# Shaping a minibinder for an HTH hxlR-type domain-containing protein

The target is an HTH hxlR-type domain-containing protein from Actinomycetes: MADTEQPTGTQQAGEMAPDPYSRSCPSRGLLKSLGDLWTVLVVGALHEAGQPQRFKEISTRVDGISTKMLTQTLRGLERDGLIERHQYPEIPPRVTYELTDSGKGLAEALSHVETWATEHLGAVSQARARYDAEH

The starting minibinder, our first template: MSESEEERRRRERRERFEEIVMRIAILLAIGYSVFKRTGGSARAAMAAAQPDLEEAHRELDEVLAE

A model of the two together, with the target as the first chain:
Amino acid sequence: MADTEQPTGTQQAGEMAPDPYSRSCPSRGLLKSLGDLWTVLVVGALHEAGQPQRFKEISTRVDGISTKMLTQTLRGLERDGLIERHQYPEIPPRVTYELTDSGKGLAEALSHVETWATEHLGAVSQARARYDAEH
Amino acid sequence: MSESEEERRRRERRERFEEIVMRIAILLAIGYSVFKRTGGSARAAMAAAQPDLEEAHRELDEVLAE
């Protein structure tokens, strides 16, 4: 017999669709990761390159990123399945990073949002100014 | 067609959440655009967007804590 009480409630009648606002929702961590500018810049740099890149190549392209920050960013991207890390058995070892299919999809989504913003920021700014003057 | 108070609160929280997420997306797009136009200057991209992104993330944390 299933438990009839769910204090933290998730699945309810059709009124209670899955709640993306829940603290425990797995997508919350992804939203935080994707809302990070360093992550966006590294994804963009890899997308522009269109081929596997070494750590130093990425660091040079994302001017101003620290080694610590790039390491953390690449680790997070790999954990999320957005990049792959390849180590080749050369002397010295060669390591490269490249976008996965999911990472390429993210880069494409970011490009669409950028295009929208470029086209609409003037109108958004005007609308905000009108609203603020009235309120 | 009246809404219950509980339905109104849920709708208002959802609307606030969506507004903040959209603002984060726009700020990321601004930062990325600056990055591309400056030939890859993350410093310029951060100057353009990072302070507002940090504020938006604070607001997001507040909504998610409610």

Every structure and binding outcome here is a computer prediction, with nothing measured at the bench.

## Around the target's Gly35 and Val113

The binder's His57 rests on target Gly35 and hydrogen-bonds to its backbone. Is predicted binding worse or better with histidine 57 to glutamate? Worse. Glutamate only grazes target Lys32 and Gly35, and binder Phe17 leaves target Leu31. Losing the hydrogen bond probably contributes.

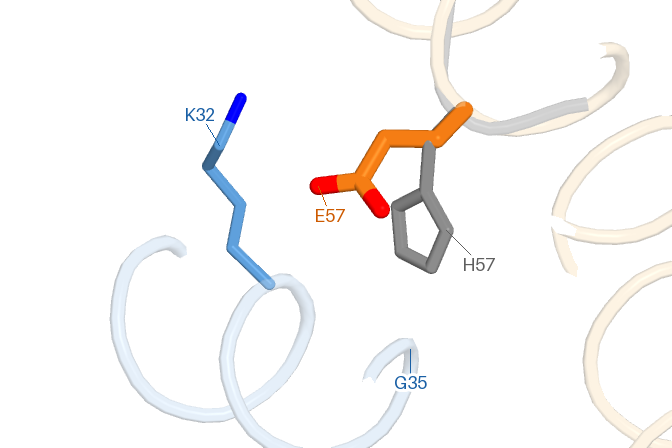
Histidine 57 to glutamate, with the old side chain gray, the new one orange, and target Lys32 and Gly35 blue. In every panel, a dashed line is a polar contact in that particular model; the text counts only contacts that most of the models share.

Binder Ala29 sits against target Val113 and Glu114, Lys36 forms a salt bridge with that glutamate, and Ser41 brushes target Asp63. How would you call the prediction for alanine 29 to proline, lysine 36 to tyrosine and serine 41 to lysine: better, worse or a tie? Far worse, with no reliable binding arrangement. Proline may disrupt the first helix, though this trial cannot separate the swaps.

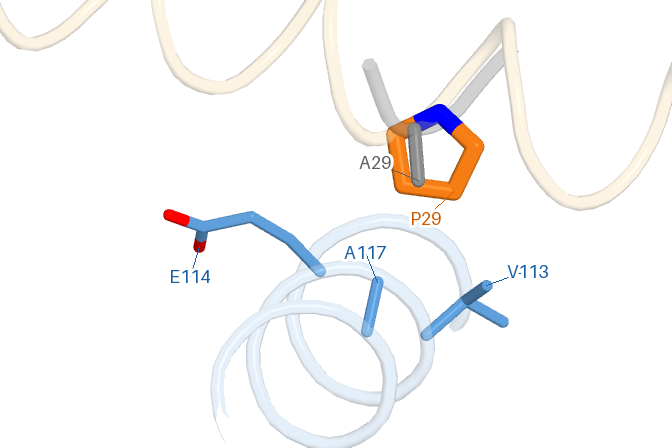
Alanine 29 to proline, beside target Val113, Glu114 and Ala117.

Binder Leu28 nestles against target Gly35, Leu37 and Val40. Should we expect tighter or looser binding after leucine 28 to lysine? Much looser, and the model cannot place the binder with confidence. Burying a charge in this greasy patch is probably costly.

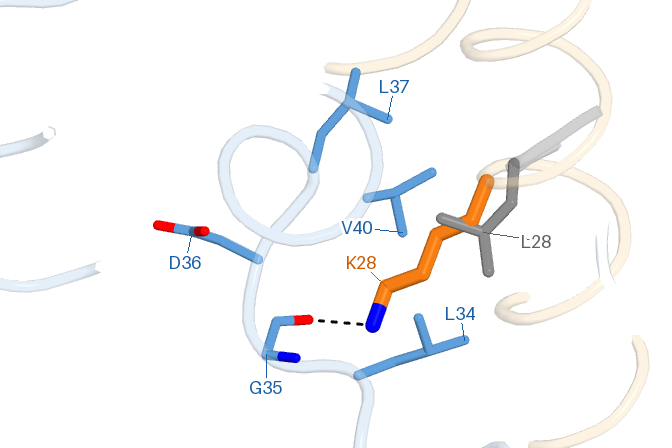
Leucine 28 to lysine, among target Gly35, Leu37 and Val40.

Return to binder Ala29, against target Val113 and Glu114. Is modelled binding worse or better with alanine 29 to lysine? Worse. Lysine keeps touching Glu114 but loses Val113, suggesting that a compact fit matters more here than an opposite charge.

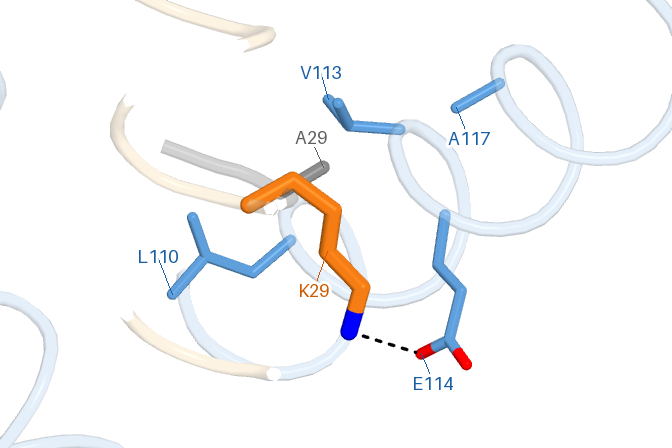
Alanine 29 to lysine, near target Val113 and Glu114.

One helical turn away, binder Ala25 just reaches target Val113. Does alanine 25 to valine compute as better, worse or a tie? Better, and this becomes the template. Valine settles against Val113, perhaps filling spare room in this design. Binder Val21 also meets target Leu31, and binder Arg13 hydrogen-bonds to the backbone of target Tyr21.

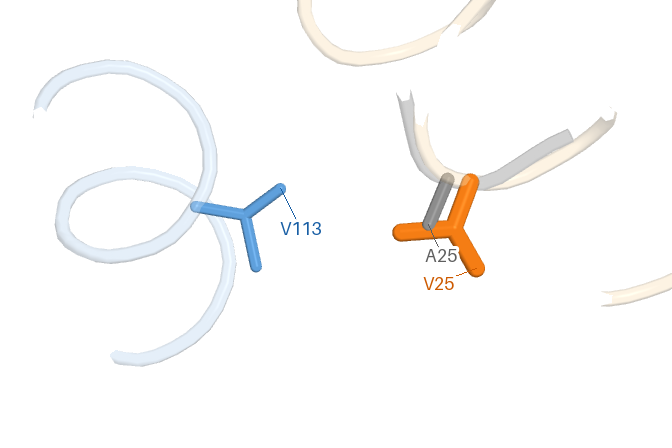
Alanine 25 to valine, beside target Val113.

Binder Ala29 adjoins target Val113 and Glu114, Met46 covers target Leu37 and Trp38, and Asp61 pairs with target Lys32. Tighter or looser predicted binding after alanine 29 to lysine, methionine 46 to leucine and aspartate 61 to tyrosine? Far looser, with no dependable complex. The lysine was already unfavorable alone, and the other swaps may add to the cost.

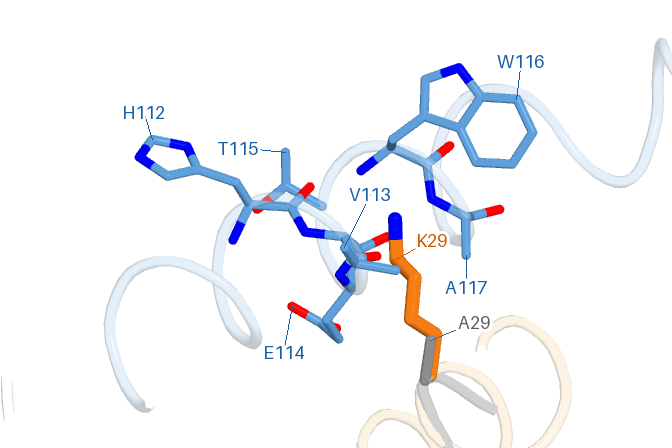
Alanine 29 to lysine, laid onto the earlier design's pose near target Val113 and Glu114.

## The binder's C-terminal end

Binder Ser41 skims target Asp63, Asp61 has its salt bridge to target Lys32, and Glu66 has no lasting target partner. Is computed binding worse or better with serine 41 to asparagine, aspartate 61 to valine and glutamate 66 to glutamine? Much worse. The salt bridge disappears, as does binder His57's hydrogen bond, despite a new one from binder Gln50 to the backbone of target Leu37. Contacts at binder positions 41 and 66 are unchanged, so suspicion falls on the valine.

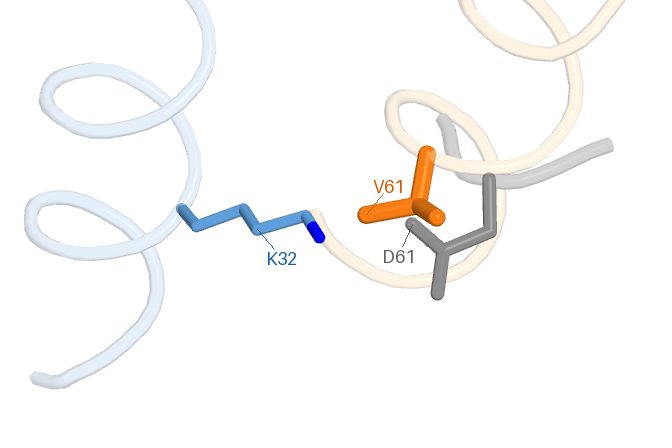
Aspartate 61 to valine, with target Lys32.

Binder Leu64 leans on target Arg28 and makes a backbone hydrogen bond to it. What is the prediction for leucine 64 to tyrosine: better, worse or a tie? Better, so tyrosine joins the template. It lies against target Tyr21, Ser22 and Arg28, where a broad ring with a polar tip plausibly suits the partly polar surface.

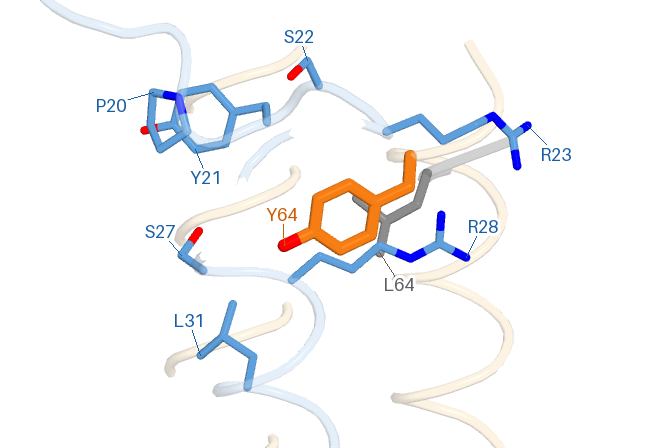
Leucine 64 to tyrosine, near target Tyr21, Ser22 and Arg28.

Now take binder Asp61, the partner of target Lys32, by itself. Tighter or looser modelled binding after aspartate 61 to glutamine? Far looser. Neutral glutamine finds no stable contact, and binder Leu28 and His57 both lose target Gly35. The charge pair seems to hold neighboring contacts in place.

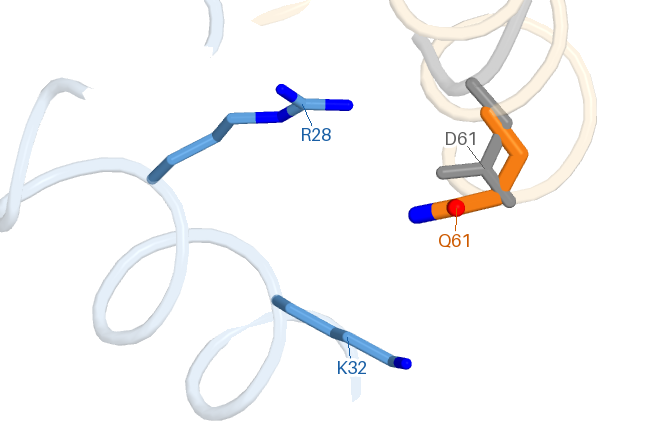
Aspartate 61 to glutamine, with target Arg28 and Lys32.

## Along the helical faces

Binder Ile24 grazes target Gly35, Leu28 contacts target Gly35, Leu37 and Val40, and Leu53 also meets target Leu37. Is predicted binding worse or better with isoleucine 24 to alanine, leucine 28 to isoleucine and leucine 53 to phenylalanine? Far worse, and the binder's placement becomes uncertain. All remain hydrophobic, so shape probably matters, though no single swap can be blamed.

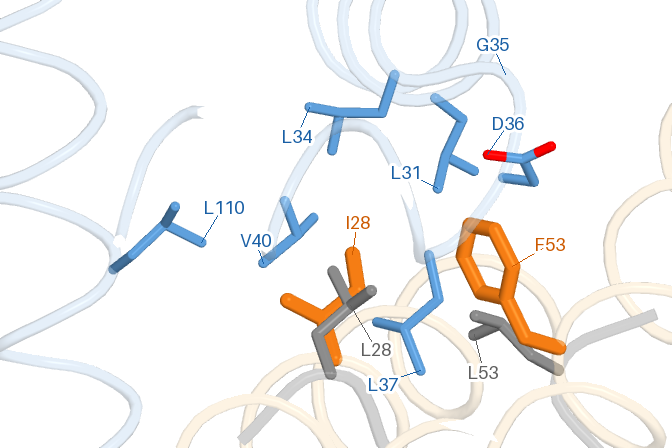
Leucine 28 to isoleucine and leucine 53 to phenylalanine, around target Gly35, Leu37 and Val40.

Binder Arg14 lies on target Tyr21, Tyr32 touches target Val40, Gly44 and Glu114, and Ala65 has no steady contact. Would you expect better, worse or tied binding from arginine 14 to isoleucine, tyrosine 32 to phenylalanine and alanine 65 to serine? Worse. The new Phe32 trades target Glu114 for Leu110 and Ser111, while Ile14 and Ser65 merely brush target Tyr21 and Arg23, respectively. Among other losses, binder Gly40 gives up its backbone hydrogen bond with target Asp63, which may contribute.

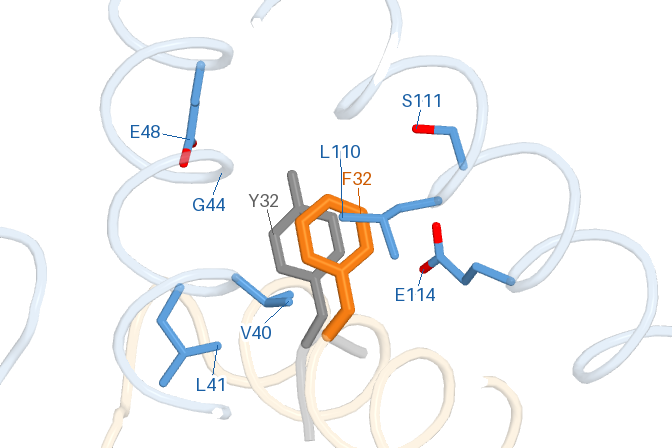
Tyrosine 32 to phenylalanine, among target Val40, Gly44, Leu110, Ser111 and Glu114.

Binder Met1 has no regular target partner, Glu18 hydrogen-bonds to target Tyr21, and Val25 presses on target Val113. Tighter or looser computed binding after methionine 1 to proline, glutamate 18 to glycine and valine 25 to alanine? Tighter, and all three enter the template. The contacts do not explain why: the new proline and glycine make no lasting ones, alanine hardly reaches Val113, and contacts with target Arg61 and Trp116 vanish.

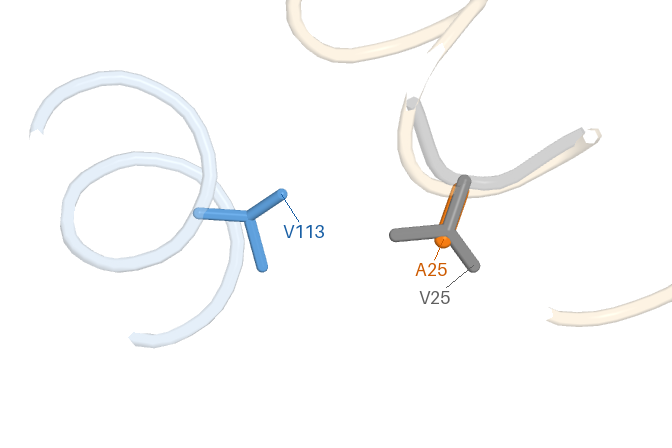
Valine 25 to alanine, beside target Val113.

In this template, binder Tyr64 rests on target Arg28. Is tyrosine 64 to phenylalanine predicted to be better, worse or a tie? Worse, even though phenylalanine touches target Ser22 and Arg23 as well as Arg28. The hydroxyl may suit these polar surroundings, but no specific bond accounts for the preference.

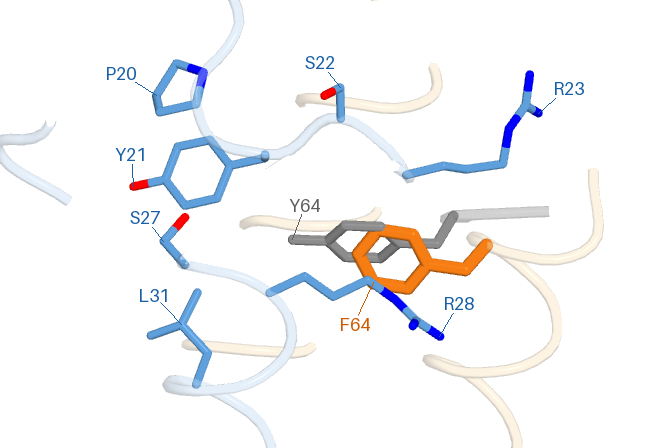
Tyrosine 64 to phenylalanine, near target Ser22, Arg23 and Arg28.

## The binder's turn and its flanking helices

Binder Ala42 tucks against target Trp38 and shares a backbone hydrogen bond with target Asp63. Is modelled binding worse or better with alanine 42 to lysine? Much worse, with no convincing docked structure. Where backbones approach so closely, a long side chain probably lacks room.

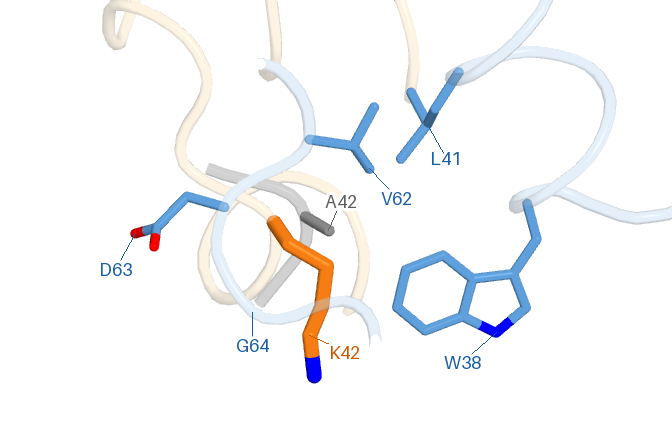
Alanine 42 to lysine, near target Trp38, Val62 and Asp63.

Binder Phe35 covers target Leu41 and Val62. Should we expect tighter or looser binding after phenylalanine 35 to leucine? Far looser, and no trustworthy arrangement emerges. Leucine is hydrophobic too, but may lack the reach and flat face to span this patch.

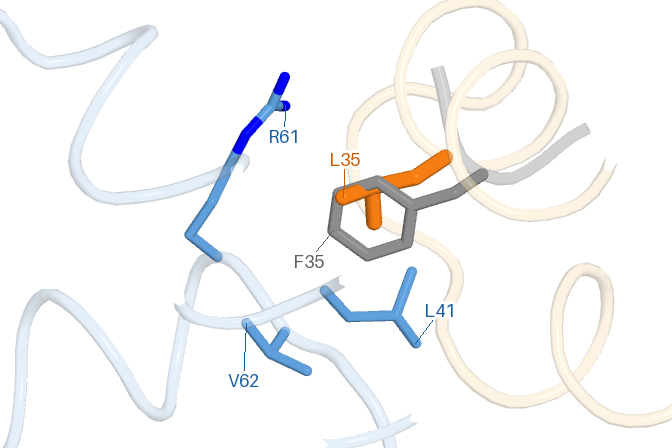
Phenylalanine 35 to leucine, with target Leu41, Arg61 and Val62.

Binder Ala29 meets target Val113 and Glu114, Met46 meets target Leu37 and Trp38, and Tyr64 meets target Arg28. Call the prediction for alanine 29 to lysine, methionine 46 to tyrosine and tyrosine 64 to isoleucine: better, worse or a tie? Far worse, leaving no reliable contacts to read. Crowding at binder positions 29 and 46 and losing the ring at 64 could each contribute.

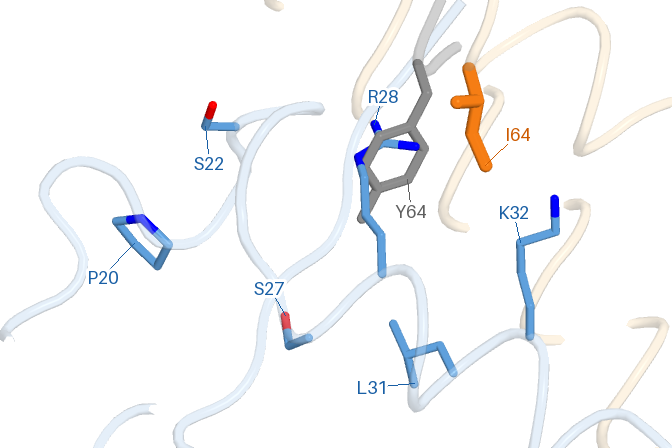
Tyrosine 64 to isoleucine, near target Ser22, Arg28 and Leu31.

Binder Ser33 sits against target Glu114 and hydrogen-bonds to it. Tighter or looser predicted binding after serine 33 to asparagine? Much looser. Asparagine hydrogen-bonds to target Glu114 and Thr118 but loses the close packing. Serine's snug fit may matter more than added bonding, though the contacts hardly explain so large a drop.

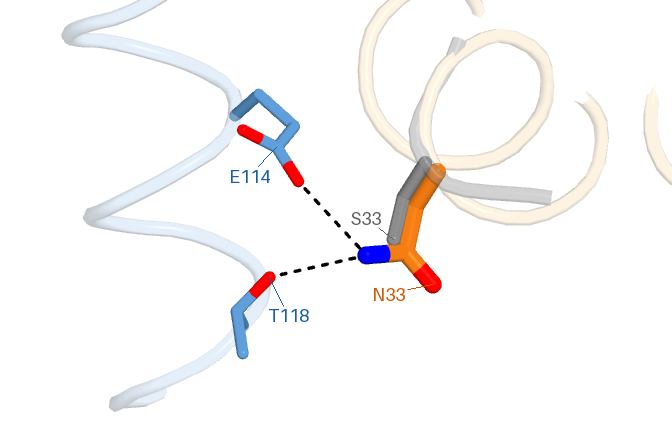
Serine 33 to asparagine, with target Glu114 and Thr118.

Binder Phe35 spans target Leu41 and Val62, Ala49 skims target Leu37, and His57 bonds to the backbone of target Gly35. Is computed binding worse or better with phenylalanine 35 to histidine, alanine 49 to aspartate and histidine 57 to phenylalanine? Far worse, without a credible complex. Possible causes include added polarity beside the target's leucines and a ring at binder position 57 that cannot hydrogen-bond.

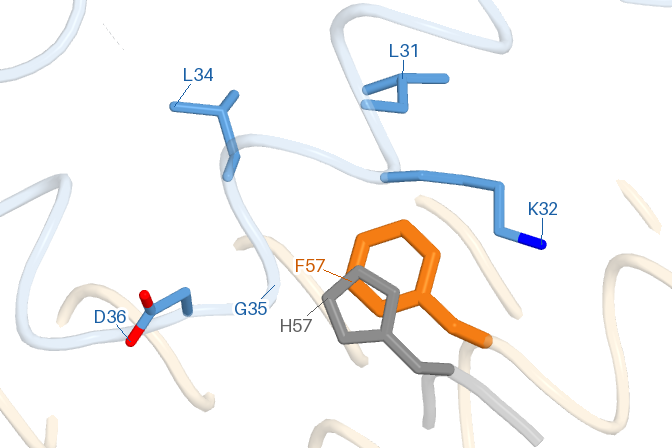
Histidine 57 to phenylalanine, near target Lys32, Gly35 and Asp36.

## The interface as a whole

The best design carries methionine 1 to proline, glutamate 18 to glycine and leucine 64 to tyrosine, with position 25 back at alanine. It is predicted to bind far better than the start, through a confidently modelled interface.

Its sequence: PSESEEERRRRERRERFGEIVMRIAILLAIGYSVFKRTGGSARAAMAAAQPDLEEAHRELDEVYAE

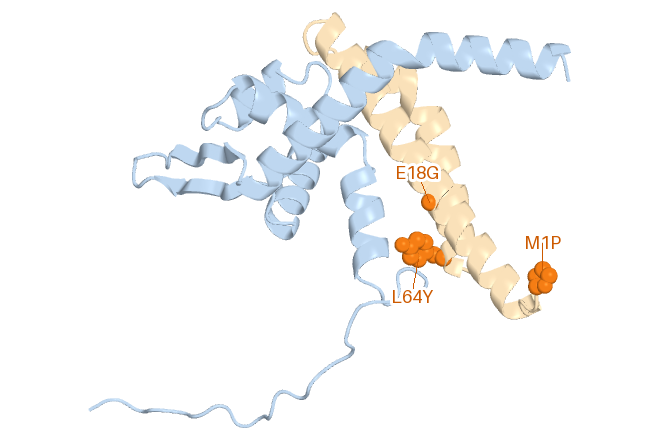
The final complex, with the target pale blue, the binder pale orange and side chains that differ from the start as orange spheres.

So what does this target want? The predictions favor a well-fitted hydrophobic center: binder Leu28 on target Gly35, Leu37 and Val40, and binder Phe35 on target Leu41 and Val62. The binder's Tyr32, Met46 and Leu53 extend that surface, though none was changed alone. Close approaches favor small residues, namely binder Ala29, Ser33 and Ala42.

Around this center, the predictions favor binder His57 for its bond to the target backbone, and Tyr64 over leucine or phenylalanine. They also favor keeping binder Asp61, although its salt bridge to target Lys32 is not a steady feature of the final model, while binder Lys36 stays paired with target Glu114. They argue against putting charge in the hydrophobic center, enlarging the small residues, or assuming that added contacts mean a better design.